A phenylalanine in a loop, right beside a glutamate, gives this target a spot where a binder can make oily and charged contacts side by side. The target is a YgjP-like metallopeptidase domain-containing protein from unclassified Elusimicrobiota, possibly just one domain of it.

Target sequence: MIRLVSDVKLFLQALSREFPDVFSPPQPRRLARKACAAGEPALRGEAREKFAERVAHWSGKMGVRANQIRIKDQKSLWGSCSVQGNLNFNWRIIMAPEGIVDYIVIHELAHLLEMNHSPRFWRHVEAWCPDWRTHRGWLRANSGFLRALRYRNMLINK

The starting binder, a 71-residue minibinder with four helices: PSEEENEALKEEGRKNPDALIEWFKLQVKELMKNFEEGSEGWEILKALYSSAEERDVDNIKWITFEVLMSD

Computed backbone of the complex, before any changes:
């Protein structure tokens, strides 16, 4: 007897409703969902555009200037800042709520002012992102989900 | 397992995550019997089963997200 993918959908919908802590995924932004369906090149393109936009926005407000912006898939880092002021961002963050994206951008820009995670560094972060503790908590709770994120064709076709 | 054994494991799963994952594995395995090997549905269920064996709840959530958001 042949079953359809819709039967799998119904099964997972029921589980997500009954056991949300285990089966209910976080809801990503609608635009990121479209890019996820189109695969990794689309996700990387979306990330490049979004981080370029948000870095420009926040660097202007914070009075700092980054050198280069690079999109990466680092295993243990969502973002980084080199001593030369090069910013790196993991493209998987594009699947997170917009406040998380801004938190990561502000965090890395703050490293242009303080390279260490000193109290002075966190004062810079808090000045522009007062909810930073909430966003850091969200990343800790959802990092596994974001790292497990796969573009559709790889997950199903292989 | 009997319907009664499945329901008992499900009820234990409400308070014991290990029991919930074992119950989930049984549901996935049973559902797979109705799919043609290699079909899209079969591959999704196989990925769910493998993730459950690894206790990789984050990947179960990722697969769930992808399935529920697909057209």
């Amino acid at each position: 007897m042949i079953r359809l993918v819709s039967d799998v959908k119904l099964f997972l919908q029921a589980l997500s409703r009954e056991f949300p802590d285990v089966f209910s995924p976080p809801q990503p932004r609608r635009l990121a969902r479209k890019a996820c369906a189109a695969g990794e090149p689309a996700l990387r393109g979306e990330a490049r555009e979004k981080f370029a936009e948000r870095v420009a926005h926040w660097s202007g407000k914070m009075g700092v200037r980054a050198n280069q912006i690079r999109i990466k898939d680092q295993k243990s880092l969502w973002g980084s800042c080199s001593v030369q002021g090069n910013l790196n961002f993991n493209w998987r963050i594009i699947m997170a709520p917009e406040g998380i994206v801004d938190y990561i951008v502000i965090h890395e820009l703050a490293h242009l002012l303080e390279m260490n995670h000193s109290p002075r560094f966190w004062r810079h972060v808090e000045a522009w992102c007062p909810d930073w503790r909430t966003h850091r908590g969200w990343l800790r709770a959802n990092s596994g989900f974001l790292r497990a994120l796969r573009y559709r064709n790889m997950l199903i076709n292989k | 397992p009997s319907e009664e054994e499945n329901e008992a494991l499900k009820e234990e799963g409400r308070k014991n995550p290990d029991a919930l994952i074992e119950w989930f594995k049984l549901q996935v395995k049973e559902l797979m019997k109705n799919f043609e090997e290699g079909s899209e549905g079969w591959e999704i269920l196989k990925a769910l089963y493998s993730s459950a064996e690894e206790r990789d709840v984050d990947n179960i959530k990722w697969i769930t997200f992808e399935v529920l958001m697909s057209d």

All structures and outcomes here are model predictions, and experiments might show something different. Every mutation is in the binder, and the starting design is the first lead.

The first variant, E40L+E66M, is predicted to improve binding. In helix 3, Leu40 keeps the glutamate's contact with the target's Val5 and adds Ala148. In helix 4, Glu66 only grazed the target's Tyr151, whereas Met66 rests against it and Met95. Replacing charges with nonpolar side chains probably suits these oily surroundings, though neither mutation is tested alone. This variant becomes the current lead.

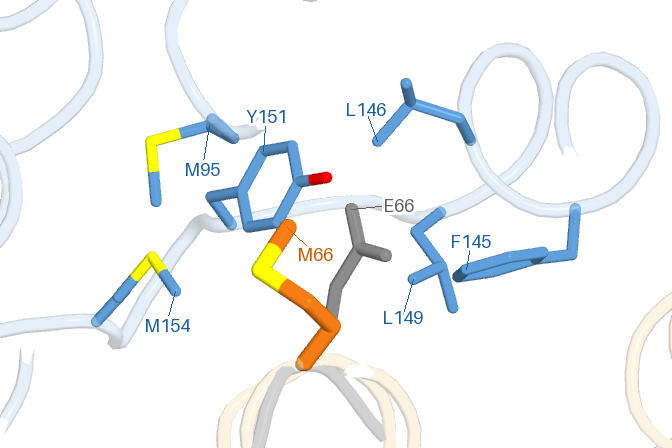
E66M near the target's Met95, Phe145 and Tyr151, with the old binder laid onto the new pose (old side chain gray, new one orange, target residues blue). Only one of the repeated predictions is pictured each time, with dashes for its possible hydrogen bonds; a bond that most other predictions lack is treated as absent in the text.

F35L leaves predicted binding about the same. This loop residue trades the target's Leu4 and Val8 for Ile2 and Arg3, so the ring seems dispensable. The lead keeps Phe35.

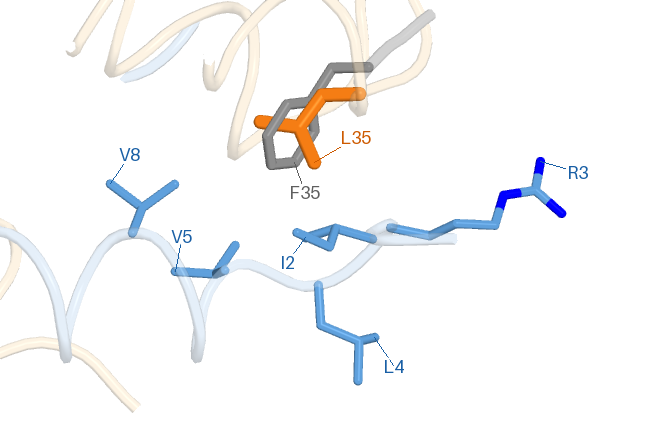
F35L with the target's Ile2, Arg3, Leu4, Val5 and Val8.

R14I+K61I+S70Y is expected to be a much weaker binder. In helix 1, Ile14 loses the salt bridge to the target's Glu18. In helix 4, Ile61 gives up a hydrogen bond to the target's Asp21 backbone and contact with Val22 and Phe23. Tyr70 merely preserves the serine's contacts. The lost polar bonds are a plausible cause.

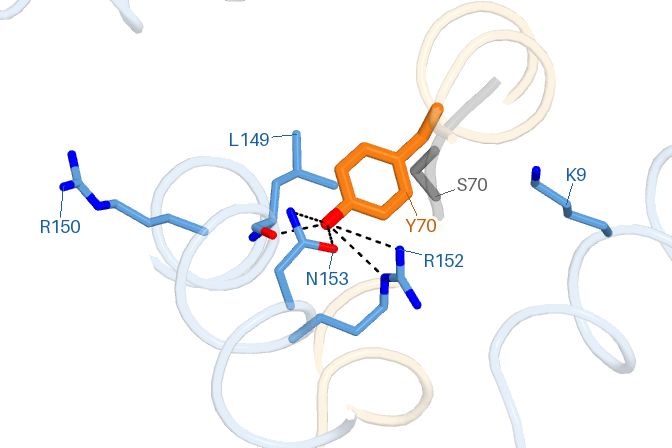
S70Y near the target's Lys9, Leu149 and Arg150.

K10L+Q27K+V57I comes out level in the prediction and is not kept. Leu10 still touches the target's Phe19 but cannot form a salt bridge with Glu18, while Lys27 and Ile57 retain the target's Phe11 and Val22, respectively. That bridge appears expendable, at least with Arg14 present.

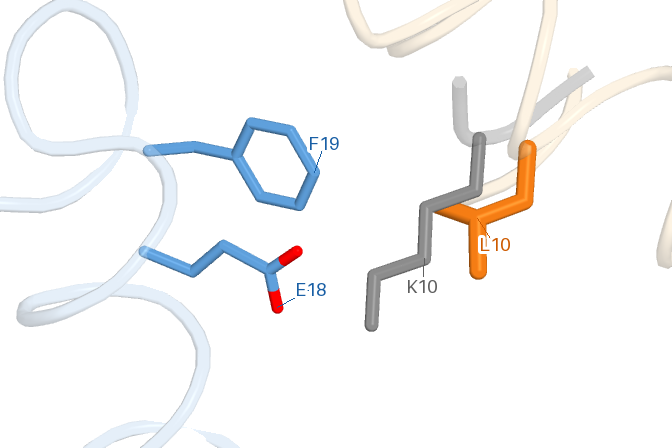
K10L beside the target's Glu18 and Phe19.

L20Q+V57Q+I63E falls far behind in the prediction, and the model cannot place it reliably. In the lead, Leu20 and Val57 cover the target's patch of Phe19, Val22 and Phe23, and Ile63 lies against its Phe145. Burying polar groups on such surfaces is probably costly.

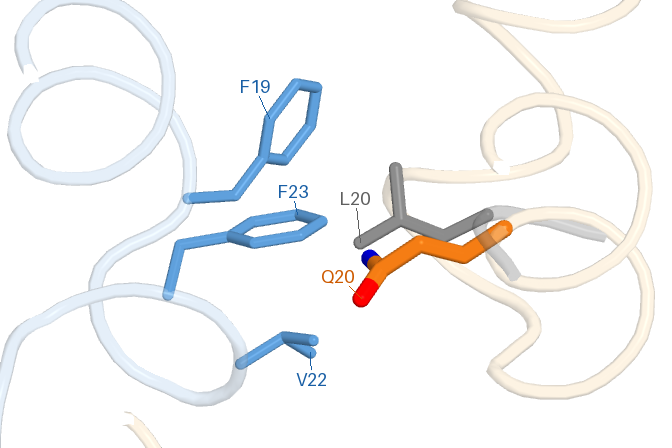
L20Q, laid onto the earlier design's pose, with the target's Phe19, Val22 and Phe23.

R14Q+L31I+S70Q is a better predicted binder. Gln14 replaces the salt bridge to the target's Glu18 with a hydrogen bond, and Ile31 in helix 2 touches the target's Ile2 as well as Phe11. In the final loop, Gln70 adds a hydrogen bond to the target's Arg150 backbone, although the binder's Asp71 loses one there. All three mutations are carried forward in the new lead.

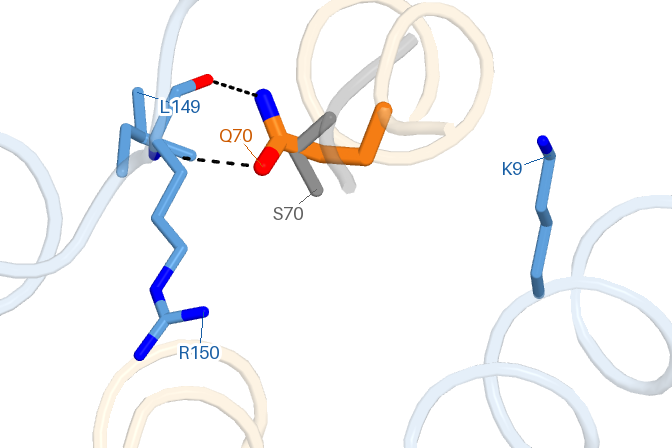
S70Q with the target's Lys9, Leu149 and Arg150.

L20Y+L68F is predicted to destabilize the complex severely. Tyr20 loses the target's Phe23, and the binder's Val57 leaves the target's Val22. Phe68 gains the target's Leu12 but drops a backbone hydrogen bond to Lys9. The rings may be too bulky for spaces that fit leucine.

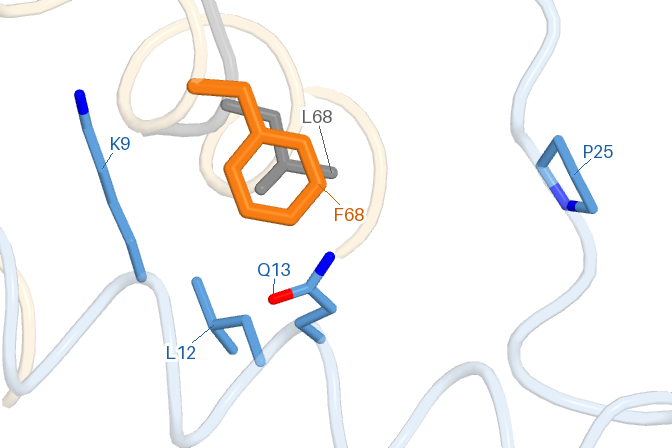
L68F among the target's Lys9, Leu12, Gln13 and Pro25.

With L45W+K61V+L68E, the binder is expected to be far weaker, and no dependable complex emerges. The mutations enlarge helix 3's Leu45, which touched the target's Val8, remove the lysine that bonded to the target's Asp21, and put a charge where Leu68 lay along the target's Lys9 and Gln13. Any of these could be responsible.

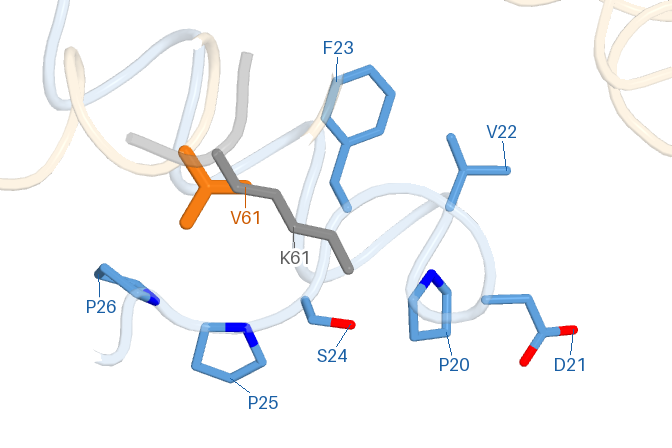
K61V by the target's stretch from Pro20 to Pro26.

I31L makes little predicted difference. The restored leucine keeps the target's Phe11 and lets go of Ile2, suggesting that position 31 contributed little to the earlier gain. Ile31 stays.

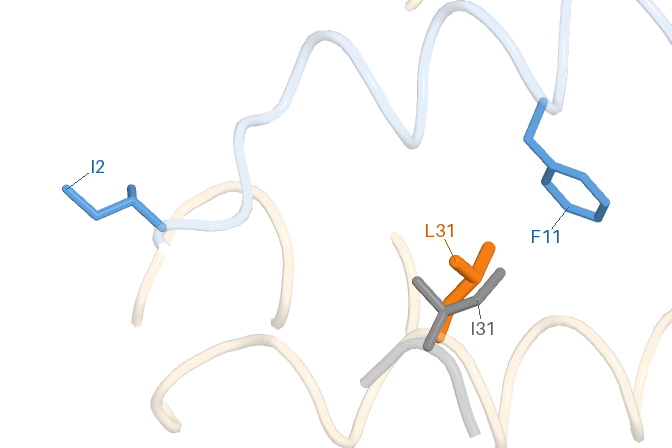
I31L with the target's Ile2 and Phe11.

F35L+L68P is predicted to impair binding. Leu35 holds only the target's Leu4, and Pro68 loses the leucine's contacts with the target's Lys9 and Gln13. Because F35L was neutral on an earlier lead, suspicion falls on the proline, which may distort the end of helix 4.

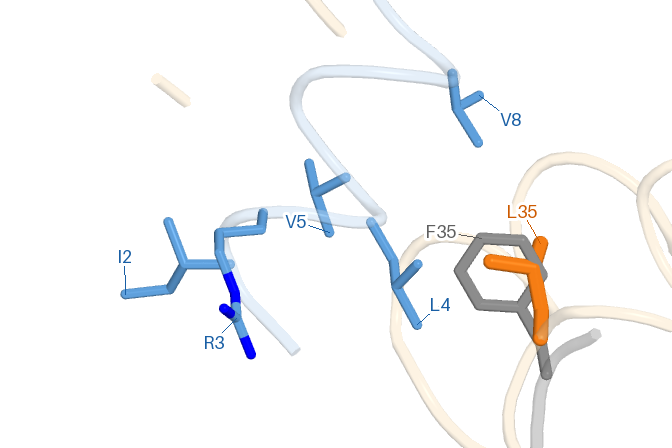
F35L near the target's Arg3, Leu4 and Val8.

E43D+I44V+F65Y is a much poorer predicted binder. In helix 3, the shorter Asp43 no longer reaches the target's Ala148, while Val44 still meets Phe145. Tyr65 touches the target's Pro25 and Pro28 as before, but the binder's Trp62 and Met66 both lose the target's Met95. These shifts only partly explain so large a drop.

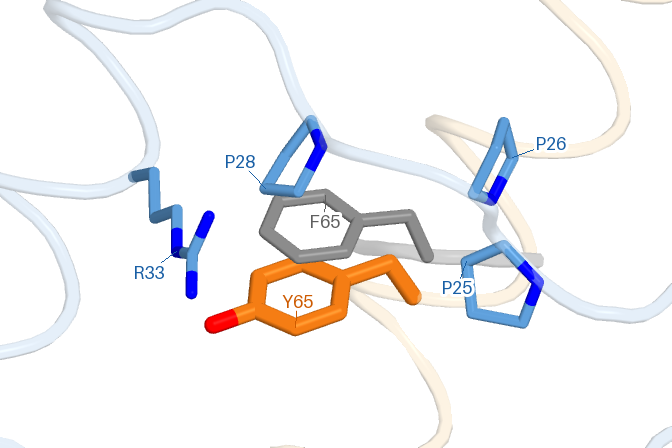
F65Y with the target's Pro25, Pro26, Pro28 and Arg33.

K61M+F65L+D71A comes out behind in the prediction. Met61 cannot make the lysine's hydrogen bond to the target's Asp21, Leu65 loses the target's Pro25, and Ala71 gives up a salt bridge with the target's Arg152. The cost may well be shared.

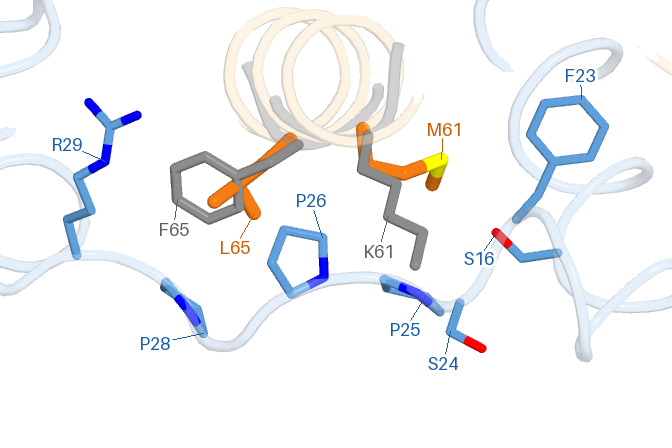
K61M and F65L along the target's Phe23, Ser24, Pro25, Pro26 and Pro28.

Q14W+E43S is predicted to impair binding greatly. Trp14 leans on the target's Glu18 and Phe19 without the glutamine's hydrogen bond, and Ser43 falls short of the target's Ala148. Both losses echo earlier variants, hinting that position 14 needs a polar partnership and position 43 needs length.

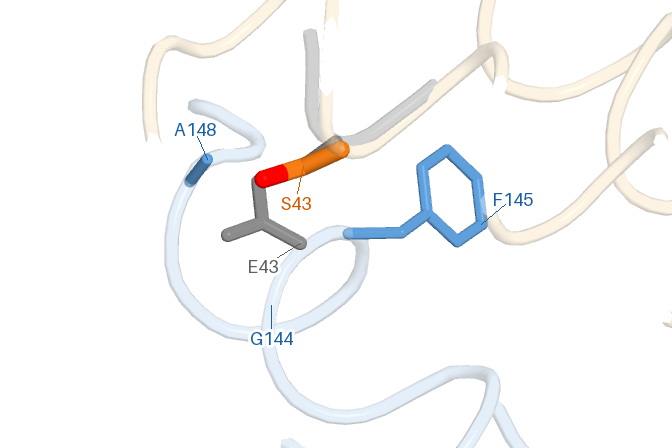
E43S near the target's Gly144, Phe145 and Ala148.

Q70K is expected to be a weaker binder. The lysine keeps the backbone bond to the target's Lys9 but trades Leu149 and the Arg150 hydrogen bond for contact with Met154. The binder's Asp71 also loses its salt bridge to the target's Arg152. This single mutation shows that the prediction prefers glutamine, perhaps because a neutral amide suits such positively charged surroundings.

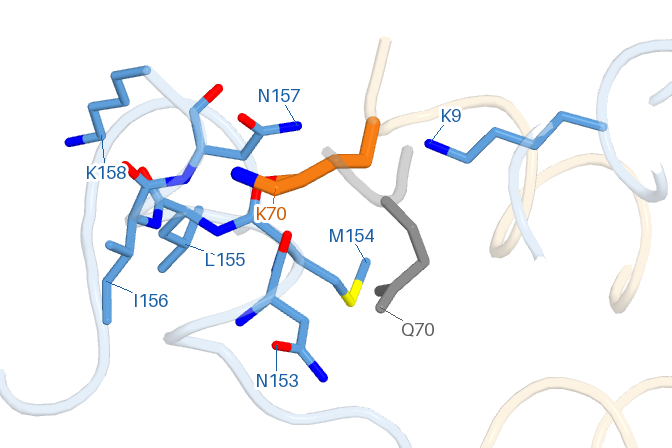
Q70K with the target's Lys9 and its tail from Asn153 to Lys158.

F65V is predicted to stabilize the complex. Though smaller, valine touches the target's Pro26 in addition to Pro25 and Pro28, and the binder's Met69 now reaches the target's Pro28 and Ala32. A compact, branched side chain probably lets helix 4 nestle against this proline-rich loop, whereas the longer leucine touched only Pro28. Val65 joins the lead.

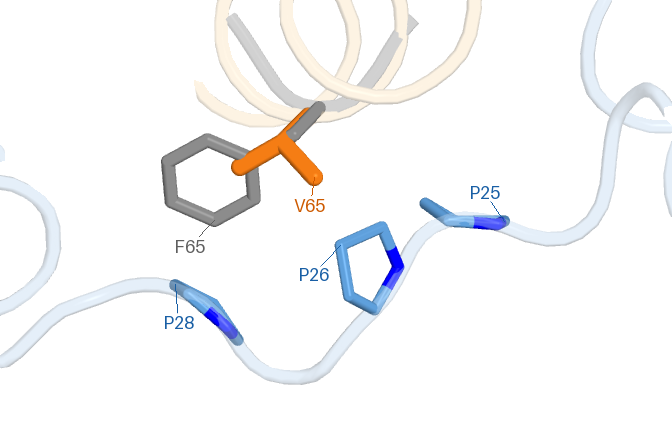
F65V against the target's Pro25, Pro26 and Pro28.

For Q14R+S51A, predicted binding is essentially unchanged, so the lead stands. Arg14 restores the salt bridge to the target's Glu18, and position 51 in helix 3 makes no lasting contact either way. Arginine and glutamine appear interchangeable here.

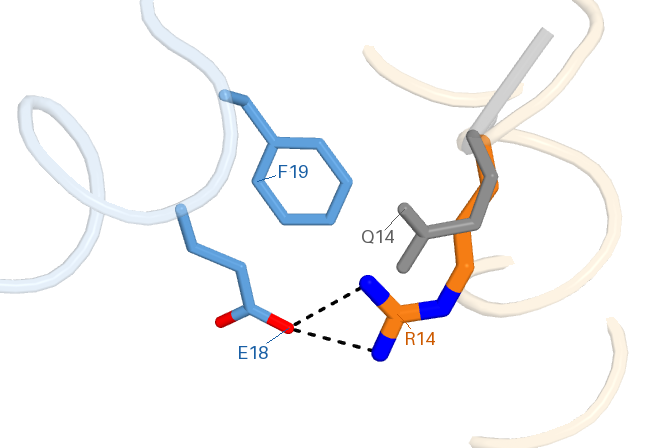
Q14R beside the target's Glu18 and Phe19.

The best design overall is the lead carrying R14Q+L31I+E40L+F65V+E66M+S70Q. It comes out far ahead of the start in the prediction, with a confidently modelled interface.

Final sequence: PSEEENEALKEEGQKNPDALIEWFKLQVKEIMKNFEEGSLGWEILKALYSSAEERDVDNIKWITVMVLMQD

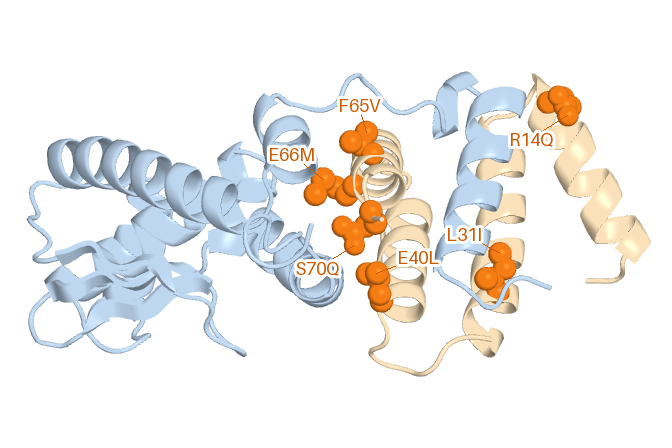
The final complex, with the target pale blue, the binder pale orange and side chains that differ from the start as orange spheres.

The predictions favor a binder that covers this target's oily patches with well-fitted nonpolar side chains. The binder's Leu20, Phe24, Val57 and Ile60 cover the target's Phe19, Val22 and Phe23 region, while Ile44, Trp62, Ile63 and Met66 gather around the target's Phe145. Leu40 and Met66 are favored as a pair over glutamates, compact valine suits position 65, and leucine appears to suit position 68.

Around that core, the predictions favor arginine or glutamine at 14 for the target's Glu18, lysine at 61 for its Asp21 backbone, and glutamine at 70 for its Arg150 backbone. Positions 10, 27, 31, 35 and 51 tolerate the changes tried. Lysine at 70 is disfavored on its own. On the less certain evidence of combined mutations, the things to avoid are polar groups on the oily patches, rings at 20 or 68, proline at 68, shorter side chains at 43, and nonpolar replacements at 14 or 61.